The site on TnsA, the endonuclease subunit of a heteromeric transposase from Gammaproteobacteria, poses a problem of mixed chemistry. A valine and a tryptophan on its strands offer nonpolar surface, while the surrounding loops carry acidic and other polar groups. A binder has to cover this surface without stripping polar groups of water and leaving them unpaired.

Target sequence: MNFLKKFRRSHVGAVDQQLLLDTLQKLGQSTINQLPAHIFKDKTNVLKGIHQVWALVAKRMIACDLYCPLTAETVIWVNQNDAFVRNI

Starting nanobody (VHH): QVQLVESGGGSVQPGESLRLSCQASGRDGNPRIMAWYRQAPGKQRELVARIIGETRTNYGDSAWGRFTISRDNTRNTVYLQMTSLNVEDTAVYYCNGASREEVPGGKTNFYWGRGTQVTVSS

Backbone model:
């Protein structure tokens, strides 16, 4: 959990957030490193996207298996618990 | 490699129940994350239910209160118990699995079954 604390206040622009969430919903599931690679073509924007995905995990808009080590291979999906997401 | 095979689909009337099964086979046994997705004609594929490890579950909006995912790791099988079925539940139901290779630098692999048809009609 301490790993995620540094992402809680990270800004994610509305366009990028919508694009990330829509793409993940279409895929069903992805990983931290693969989701931005579906969207962005250059390495700089892919790395920015990875940071943005972690920010969305910290904001609980994206869910993952927290009982495994959090790495670039962590499986992610769109968070389905609306009430939980509302309070962040 | 993991292969996923769904069974238990069929035709039922509104209000009836149906149980789907998904058996995993292959070198590394059960994927840690297993899920059911469905796709109705002309619609995007949507999550029905997910089970992580042995007991942690979450459900898509369409499944709330009516469907239950469970697993039996001794049989490498995941189940979807569907109750109170209605016409809008007509779809192909797909089993999905996700697992990470247990080697240094291992990657995450995603597996899909062929799907099983569920039809709800009078």
């Amino acid at each position: 959990m301490n790993f995620l604390k540094k992402f809680r206040r990270s800004h994610v622009g509305a366009v990028d957030q919508q694009l990330l969430l829509d793409t993940l919903q279409k895929l069903g599931q992805s990983t931290i490193n693969q989701l931005p690679a579906h969207i962005f073509k250059d390495k700089t924007n892919v790395l920015k996207g990875i940071h943005q995905v972690w920010a969305l995990v910290a904001k609980r808009m994206i869910a993952c298996d927290l009982y495994c080590p959090l790495t670039a291979e962590t499986v992610i999906w769109v968070n389905q618990n609306d009430a939980f997401v509302r309070n962040i | 490699q993991v292969q996923l095979v769904e069974s238990g689909g069929g035709s039922v009337q509104p209000g009836e129940s149906l149980r789907l099964s998904c058996q995993a086979s292959g070198r590394d046994g059960n994927p840690r994350i297993m899920a059911w997705y469905r796709q109705a004609p002309g619609k995007q594929r949507e999550l029905v239910a997910r089970i992580i490890g042995e007991t942690r579950t979450n459900y898509g909006d369409s499944a709330w209160g009516r469907f239950t995912i469970s697993r039996d790791n001794t049989r490498n099988t995941v189940y979807l118990q569907m109750t109170s079925l209605n016409v809008e539940d007509t779809a192909v139901y797909y089993c999905n699995g996700a697992s990470r290779e247990e080697v240094p630098g291992g990657k995450t692999n995603f597996y899909w079954g062929r799907g099983t048809q569920v039809t709800v009609s009078s």

Every structure and every effect on binding described here is computed, not measured. Numbering runs sequentially along each chain and follows no antibody scheme. Each candidate carries mutations in the binder and is compared with the reference, the best design up to that point.

## Candidate 1: position 107

Arginine goes in place of Lys107, a CDR3 residue that only grazes target Glu73. Predicted binding is essentially unchanged, and the starting design stays the reference. The arginine brushes target Gln34 and Glu73, so exchanging one positive side chain for another seems to matter little at this loose contact.

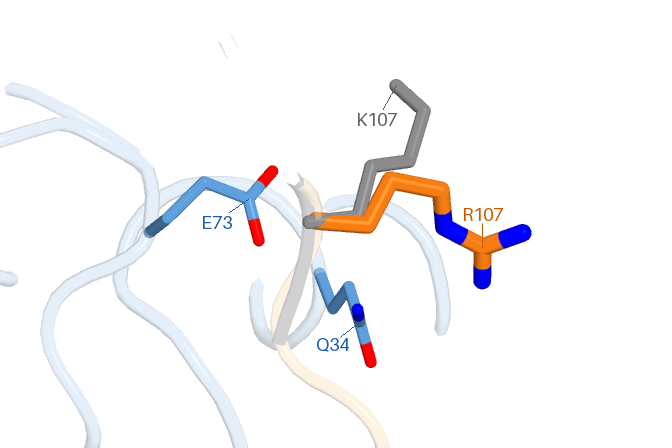
Arginine in place of Lys107 near target Gln34 and Glu73, with the old side chain gray, the new one orange and target residues blue. In every panel, a dashed line is a polar contact in that particular model; the text counts only contacts that most of the models share.

## Candidate 2: positions 32, 59 and 108

This candidate has histidine in place of Arg32, valine in place of Tyr59 and valine in place of Thr108. In CDR1, Arg32 forms a salt bridge with target Asp65 and rests against Cys68. In CDR2, Tyr59 skims target Gln80, while Thr108 in CDR3 touches target Thr31 and hydrogen-bonds to Glu73.

Computed binding goes down. His32 lacks the salt bridge and Val59 has no lasting contact. Val108 makes backbone hydrogen bonds but has no hydroxyl to offer. Either polar loss could be responsible.

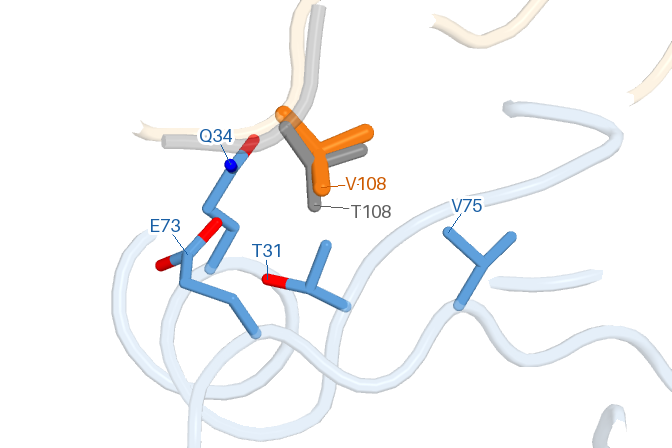
Valine in place of Thr108, with target Thr31, Gln34, Glu73 and Val75.

## Candidate 3: position 33

Methionine in place of Ile33 alters a CDR1 residue that lies against target Val75. The mutation is predicted to weaken binding. Methionine reaches both Val75 and Trp77 on the target, so the contacts do not explain the loss. Ordering its flexible side chain may cost more than the added reach repays.

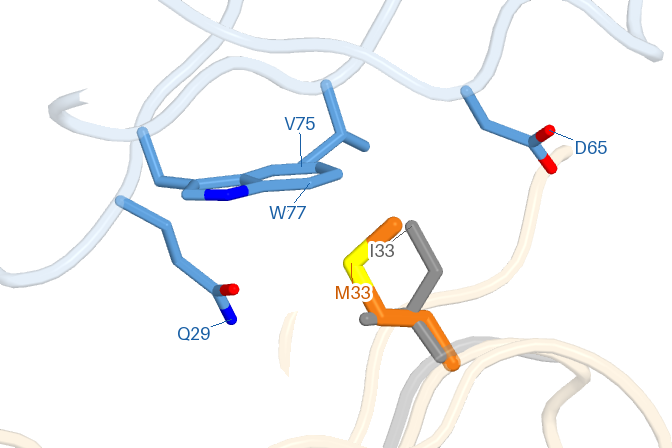
Methionine in place of Ile33, with target Val75 and Trp77.

## Candidate 4: positions 32, 108 and 110

Here asparagine is in place of Arg32, proline in place of Thr108 and leucine in place of Phe110. The first two original residues bond to target Asp65 and Glu73 respectively, and Phe110 in CDR3 covers target Gln29, Ser30 and Thr31. Predicted binding is much weaker, and no reliable complex emerges. A charge, a backbone hydrogen-bond donor and an aromatic ring vanish together, and each may contribute.

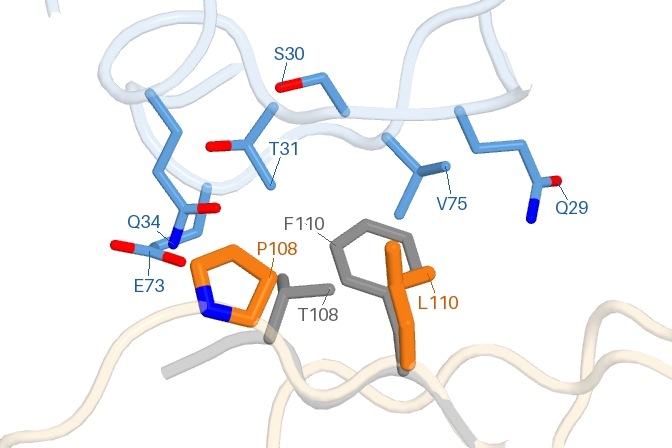
Leucine in place of Phe110 and proline in place of Thr108, overlaid on the reference pose near target Gln29, Thr31 and Glu73.

## Candidate 5: positions 100 and 106

CDR3 receives glutamate in place of Arg100 and serine in place of Gly106. Arg100 hydrogen-bonds to target Thr71 and leans on target Glu73, which Gly106 just reaches. The pair is expected to hurt binding badly. The binder's placement becomes uncertain, plausibly because the new carboxylate repels Glu73, though losing a flexible glycine could also matter.

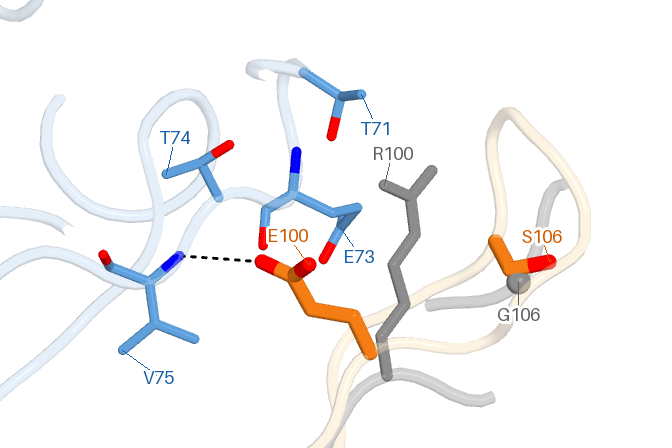
Glutamate in place of Arg100 and serine in place of Gly106, with target Thr71 and Glu73.

## Candidate 6: positions 50 and 108

Methionine in place of Arg50 accompanies tyrosine in place of Thr108. Arg50, in CDR2, hydrogen-bonds to target Gln29 and lies against Trp77, while Thr108 holds target Glu73. Computed binding drops sharply, leaving no dependable structure to inspect. Tyrosine may be too bulky for the threonine's space, but its effect is not isolated.

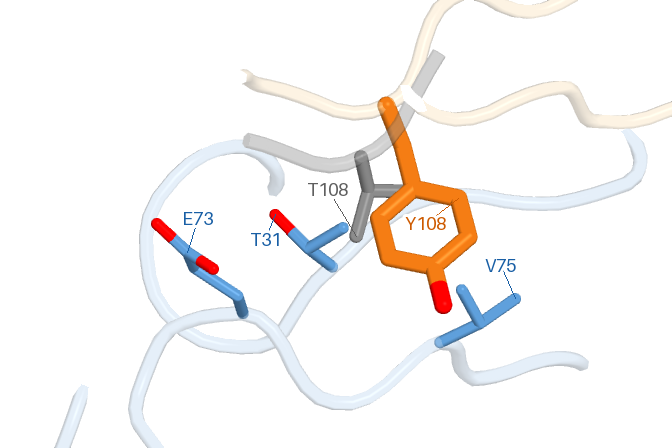
Tyrosine in place of Thr108, with target Thr31, Glu73 and Val75.

## Candidate 7: positions 50 and 108

Leucine in place of Arg50 and asparagine in place of Thr108 alter the same contacts with target Gln29, Trp77 and Glu73. These mutations are predicted to destabilize the complex greatly, and no clear binding mode is found. Asparagine is polar but may not reproduce threonine's hydrogen-bond geometry, and the leucine could share the blame.

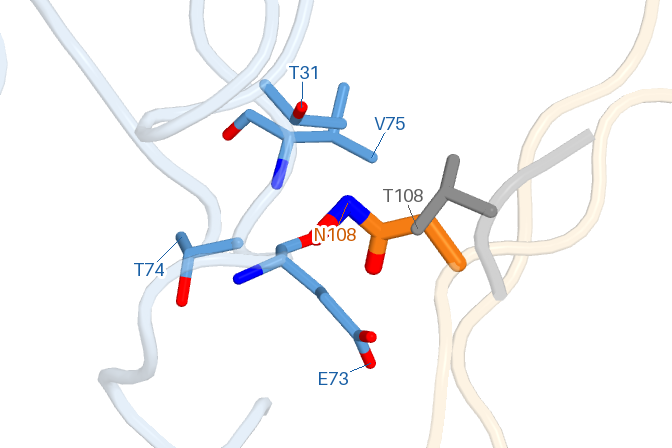
Asparagine in place of Thr108, with target Thr31, Glu73, Thr74 and Val75.

## Candidate 8: positions 52 and 57

CDR2 receives valine in place of Ile52 and tyrosine in place of Thr57. Ile52 sits against target Asp65 and Trp77, whereas Thr57 has no consistent partner. Predicted binding is stronger, and this candidate becomes the reference.

Val52 keeps the isoleucine's contacts, and Tyr57 lightly meets target Ala83. Binder Arg32 now leans on target Asp65 instead of Cys68, while binder Arg56 loses its salt bridge to Asp65 and its contact with target Tyr67. These changes give no obvious reason for the gain, and neither mutation can be credited alone.

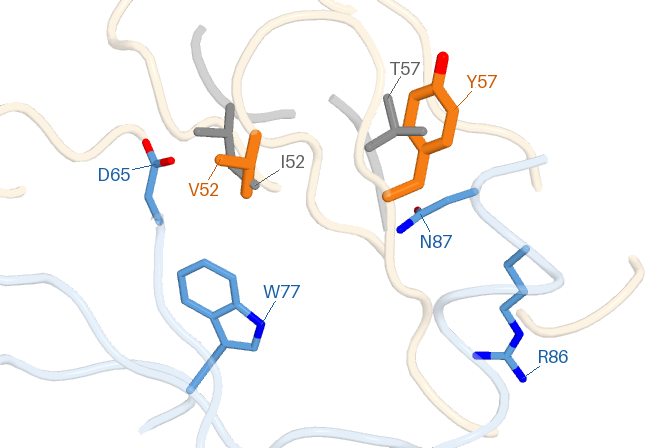
Valine in place of Ile52 and tyrosine in place of Thr57, with target Asp65, Trp77, Arg86 and Asn87.

## Candidate 9: positions 50, 59 and 98

The mutations are isoleucine in place of Arg50, alanine in place of Tyr59 and serine in place of Ala98. In the reference, Arg50 hydrogen-bonds to target Gln29 and the Gly28 backbone and touches Trp77. Tyr59 grazes target Gln80, and Ala98 in CDR3 grazes target Gln29 and Val75. Computed binding goes up, so all three are carried forward.

Ile50 fits against target Gln29 and Trp77, while Ala59 and Ser98 remain marginal contacts. The binder's framework Tyr37 gains hydrogen bonds to the side chain and backbone of target Gln29, although some contacts elsewhere lapse. Perhaps isoleucine suits the tryptophan's nonpolar surface while Tyr37 satisfies the glutamine, but the other mutations may contribute.

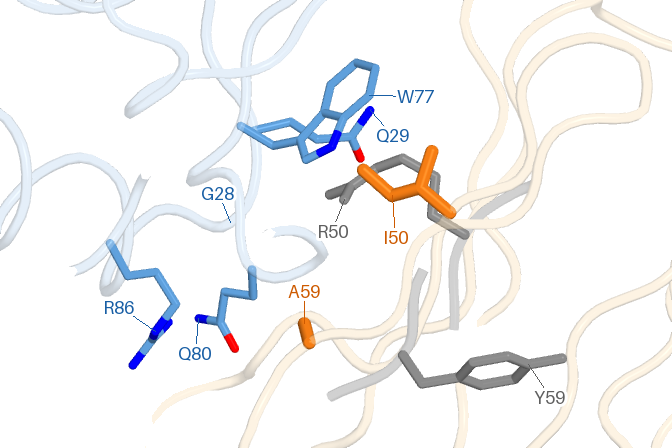
Isoleucine in place of Arg50 and alanine in place of Tyr59, with target Gly28, Gln29, Trp77 and Gln80.

## Candidate 10: position 32

Lysine in place of Arg32 changes the salt-bridge partner of target Asp65. This is predicted to weaken binding severely, and the binder can no longer be placed with confidence. Positive charge alone is apparently insufficient. Arginine's reach and its flat, hydrogen-bonding guanidinium group probably matter too.

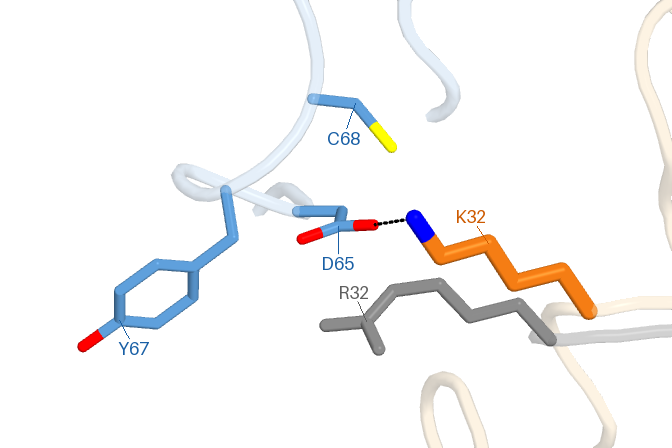
Lysine in place of Arg32, with target Asp65, Tyr67 and Cys68.

## Candidate 11: positions 50, 56 and 108

This candidate has serine in place of Ile50, tyrosine in place of Arg56 and serine in place of Thr108. Ile50 touches target Gln29 and Trp77, Arg56 in CDR2 has no stable contact, and Thr108 meets target Thr31, Glu73 and Val75. Predicted binding is far weaker.

The binder docks differently, with Ser50 at target Gln34 and His38, Tyr56 near that histidine, and Ser108 at target Asp65 and Val75. Both serines remove nonpolar surface that may have held the earlier orientation.

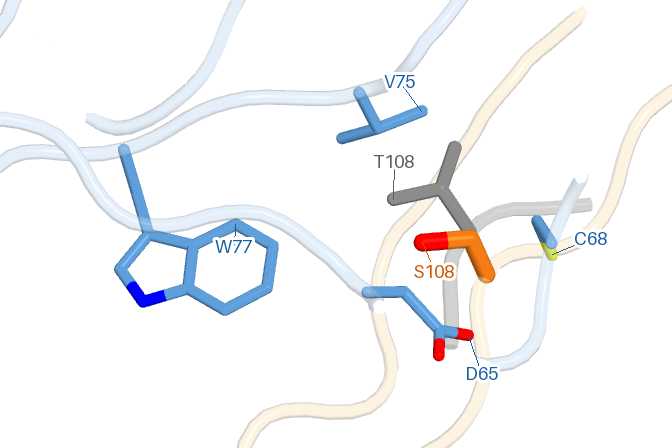
Serine in place of Thr108 near target Asp65 and Val75, with the reference binder overlaid on the candidate's pose.

## Candidate 12: position 32

Serine goes in place of Arg32, the residue paired with target Asp65. Computed binding falls steeply, with no trustworthy docking arrangement. A short, neutral side chain cannot form the salt bridge, which supports the idea that this pairing anchors CDR1.

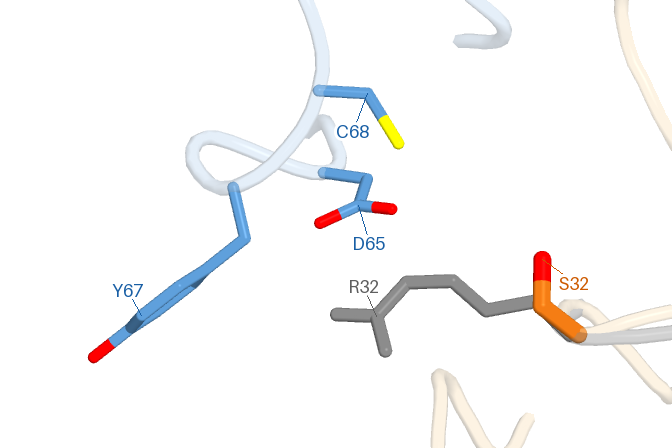
Serine in place of Arg32, overlaid on the reference pose near target Asp65, Tyr67 and Cys68.

## Candidate 13: positions 32, 57 and 59

Isoleucine in place of Arg32 comes with phenylalanine in place of Tyr57 and threonine in place of Ala59. Arg32 pairs with target Asp65, Tyr57 now rests on target Trp77, and Ala59 skims target Gln80. The combination is expected to hurt binding greatly, and its contacts cannot be reliably modelled. Losing Arg32 could suffice, so little can be concluded about the other mutations.

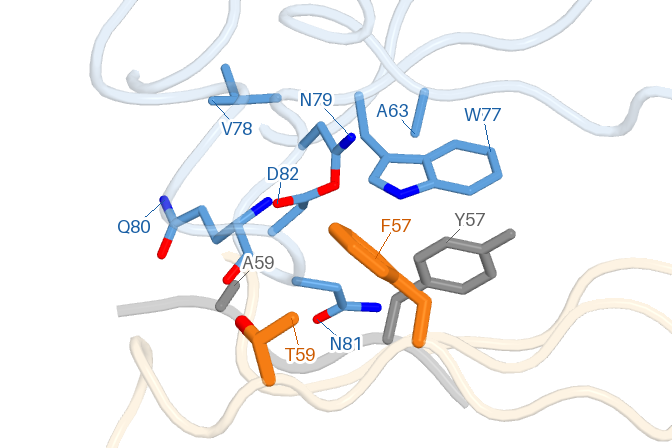
Phenylalanine in place of Tyr57 and threonine in place of Ala59, overlaid on the reference pose near target Ala63, Trp77 and Gln80.

## Candidate 14: positions 52, 57 and 58

CDR2 receives phenylalanine in place of Val52, asparagine in place of Tyr57 and glutamine in place of Asn58. Val52 touches target Asp65 and shares target Trp77 with Tyr57, while Asn58 makes a backbone hydrogen bond to target Asn81. Predicted binding is much weaker.

The binder shifts. Phe52 adds contact with target Tyr67, but Asn57 leaves Trp77 and Gln58 only brushes target Arg86 and Asn87. Binder Tyr37 also loses part of its hold on target Gln29. Added bulk at 52, the missing ring at 57, or both may disturb the fit.

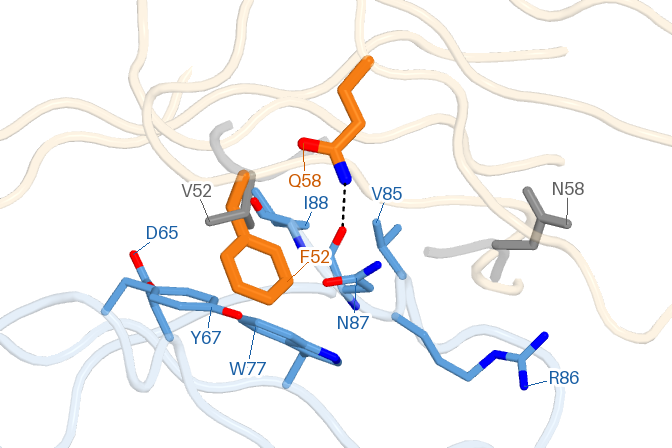
Phenylalanine in place of Val52 and glutamine in place of Asn58, with target Asp65, Tyr67, Trp77, Arg86 and Asn87.

## Candidate 15: position 98

Glutamate in place of Ser98 alters a residue in faint contact with target Gln29 and Val75. It is predicted to destabilize the complex severely, and no well-defined arrangement remains. Light contact need not mean spare room, and a longer, charged side chain may be crowded here or buried without a partner.

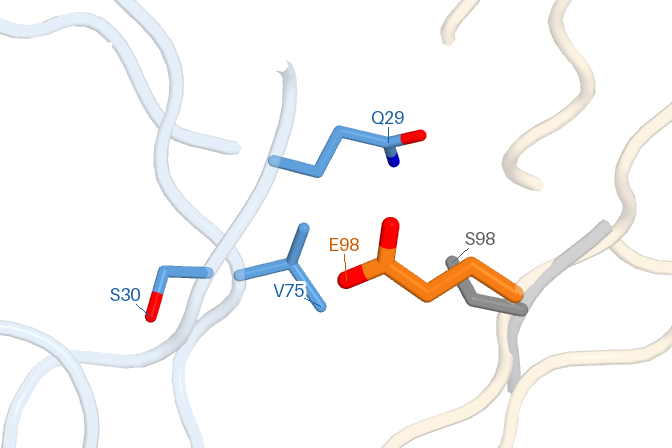
Glutamate in place of Ser98, overlaid on the reference pose near target Gln29, Ser30 and Val75.

## Candidate 16: positions 58, 98 and 106

Here tyrosine is in place of Asn58, asparagine in place of Ser98 and proline in place of Gly106. Asn58 bonds through its backbone to target Asn81, Ser98 lies near target Gln29 and Val75, and Gly106 skirts target Glu73. Computed binding goes down a long way, and the geometry is unresolved. Crowding at 98 would agree with the glutamate result, but proline could equally distort CDR3.

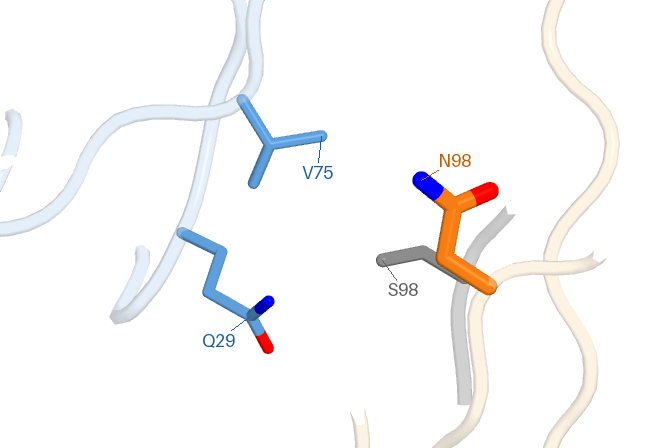
Asparagine in place of Ser98, overlaid on the reference pose near target Gln29 and Val75.

## Candidate 17: position 110

Serine goes in place of Phe110, whose ring spans target Gln29, Thr31 and Val75. The mutation is predicted to weaken binding greatly and yields no convincing complex. Serine probably cannot cover the surface that the ring buries.

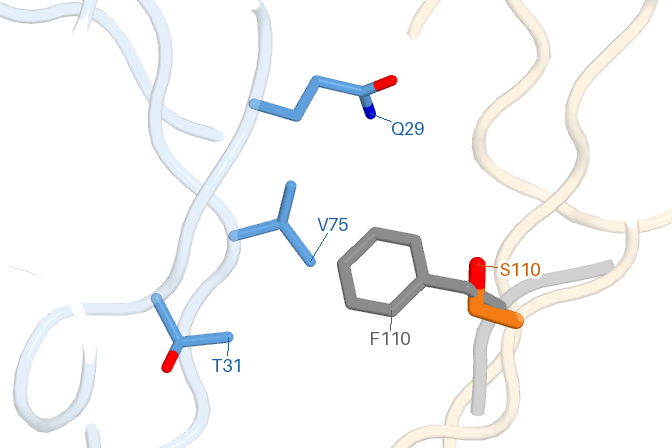
Serine in place of Phe110, overlaid on the reference pose near target Gln29, Thr31 and Val75.

## Candidate 18: position 33

Leucine in place of Ile33 changes the side chain lying against target Val75. It is expected to help binding, and this candidate becomes the reference. Leu33 keeps that contact and reaches target Trp77, while binder Tyr57 gains contact with target Ala63. Methionine also reaches Trp77 in candidate 3, so reach alone is no explanation. Leucine's branched, less flexible shape may fit better, or the intervening mutations may have changed its surroundings.

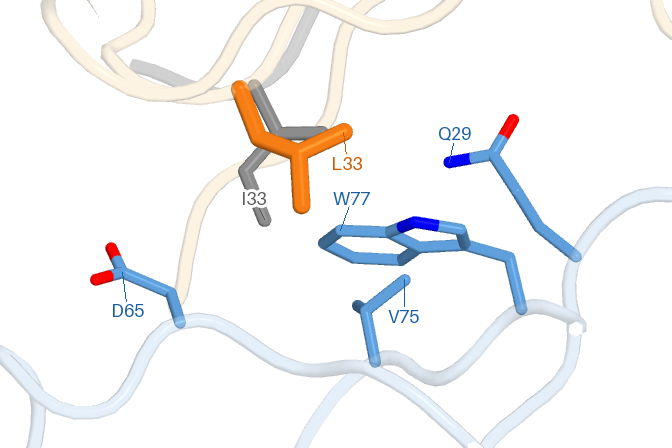
Leucine in place of Ile33, with target Val75 and Trp77.

## Candidate 19: positions 33, 58 and 108

The mutations are methionine in place of Leu33, glutamine in place of Asn58 and arginine in place of Thr108. Leu33 covers target Val75 and Trp77, Asn58 now just reaches target Gln80, and Thr108 bonds to target Glu73 and touches Val75. Predicted binding is far weaker, with no secure placement of the binder. Arginine may be too large at 108 and methionine too flexible at 33, but the effects cannot be separated.

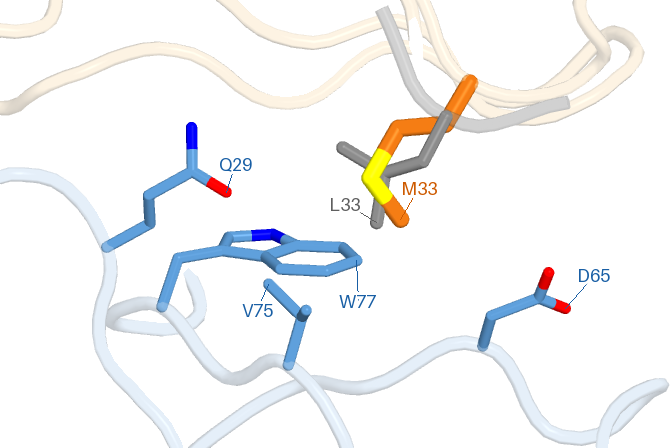
Methionine in place of Leu33, with target Val75 and Trp77.

## What the target wants from a binder

The best design overall is candidate 18, with a confidently modelled interface and much stronger predicted binding than the starting nanobody. It carries Leu33, Ile50, Val52, Tyr57, Ala59 and Ser98.

Final sequence: QVQLVESGGGSVQPGESLRLSCQASGRDGNPRLMAWYRQAPGKQRELVAIIVGETRYNAGDSAWGRFTISRDNTRNTVYLQMTSLNVEDTAVYYCNGSSREEVPGGKTNFYWGRGTQVTVSS

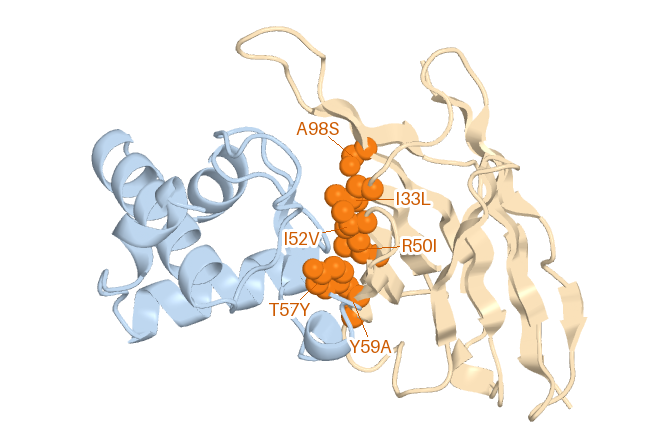
The whole final complex, with the target pale blue, the binder pale orange and side chains that differ from the start as orange spheres.

The predictions favor a nonpolar center over target Val75 and Trp77, built from branched aliphatic side chains at binder positions 33, 50 and 52 and flanked by aromatic rings at 57 and 110. Single mutations support Leu33 and Phe110, whereas the evidence for Ile50, Val52 and Tyr57 comes from combinations.

Around that center, they favor specific polar partners, most clearly binder Arg32 for target Asp65. In the final model, binder Tyr37 hydrogen-bonds to target Gln29, and framework Leu47 rests on target Gly28. In CDR3, Arg100 bonds to target Thr71 and the Pro69 backbone, while Thr108 hydrogen-bonds to target Glu73 and Lys107 forms a salt bridge with it. Every candidate lacking Thr108 has weaker predicted binding, though none tests that position alone.

The predictions argue against replacing Arg32 even with lysine, against serine at 110, and against methionine at 33. They favor keeping position 98 small and uncharged. More tentatively, they disfavor an acid at 100 and bulky side chains at 52 or 108.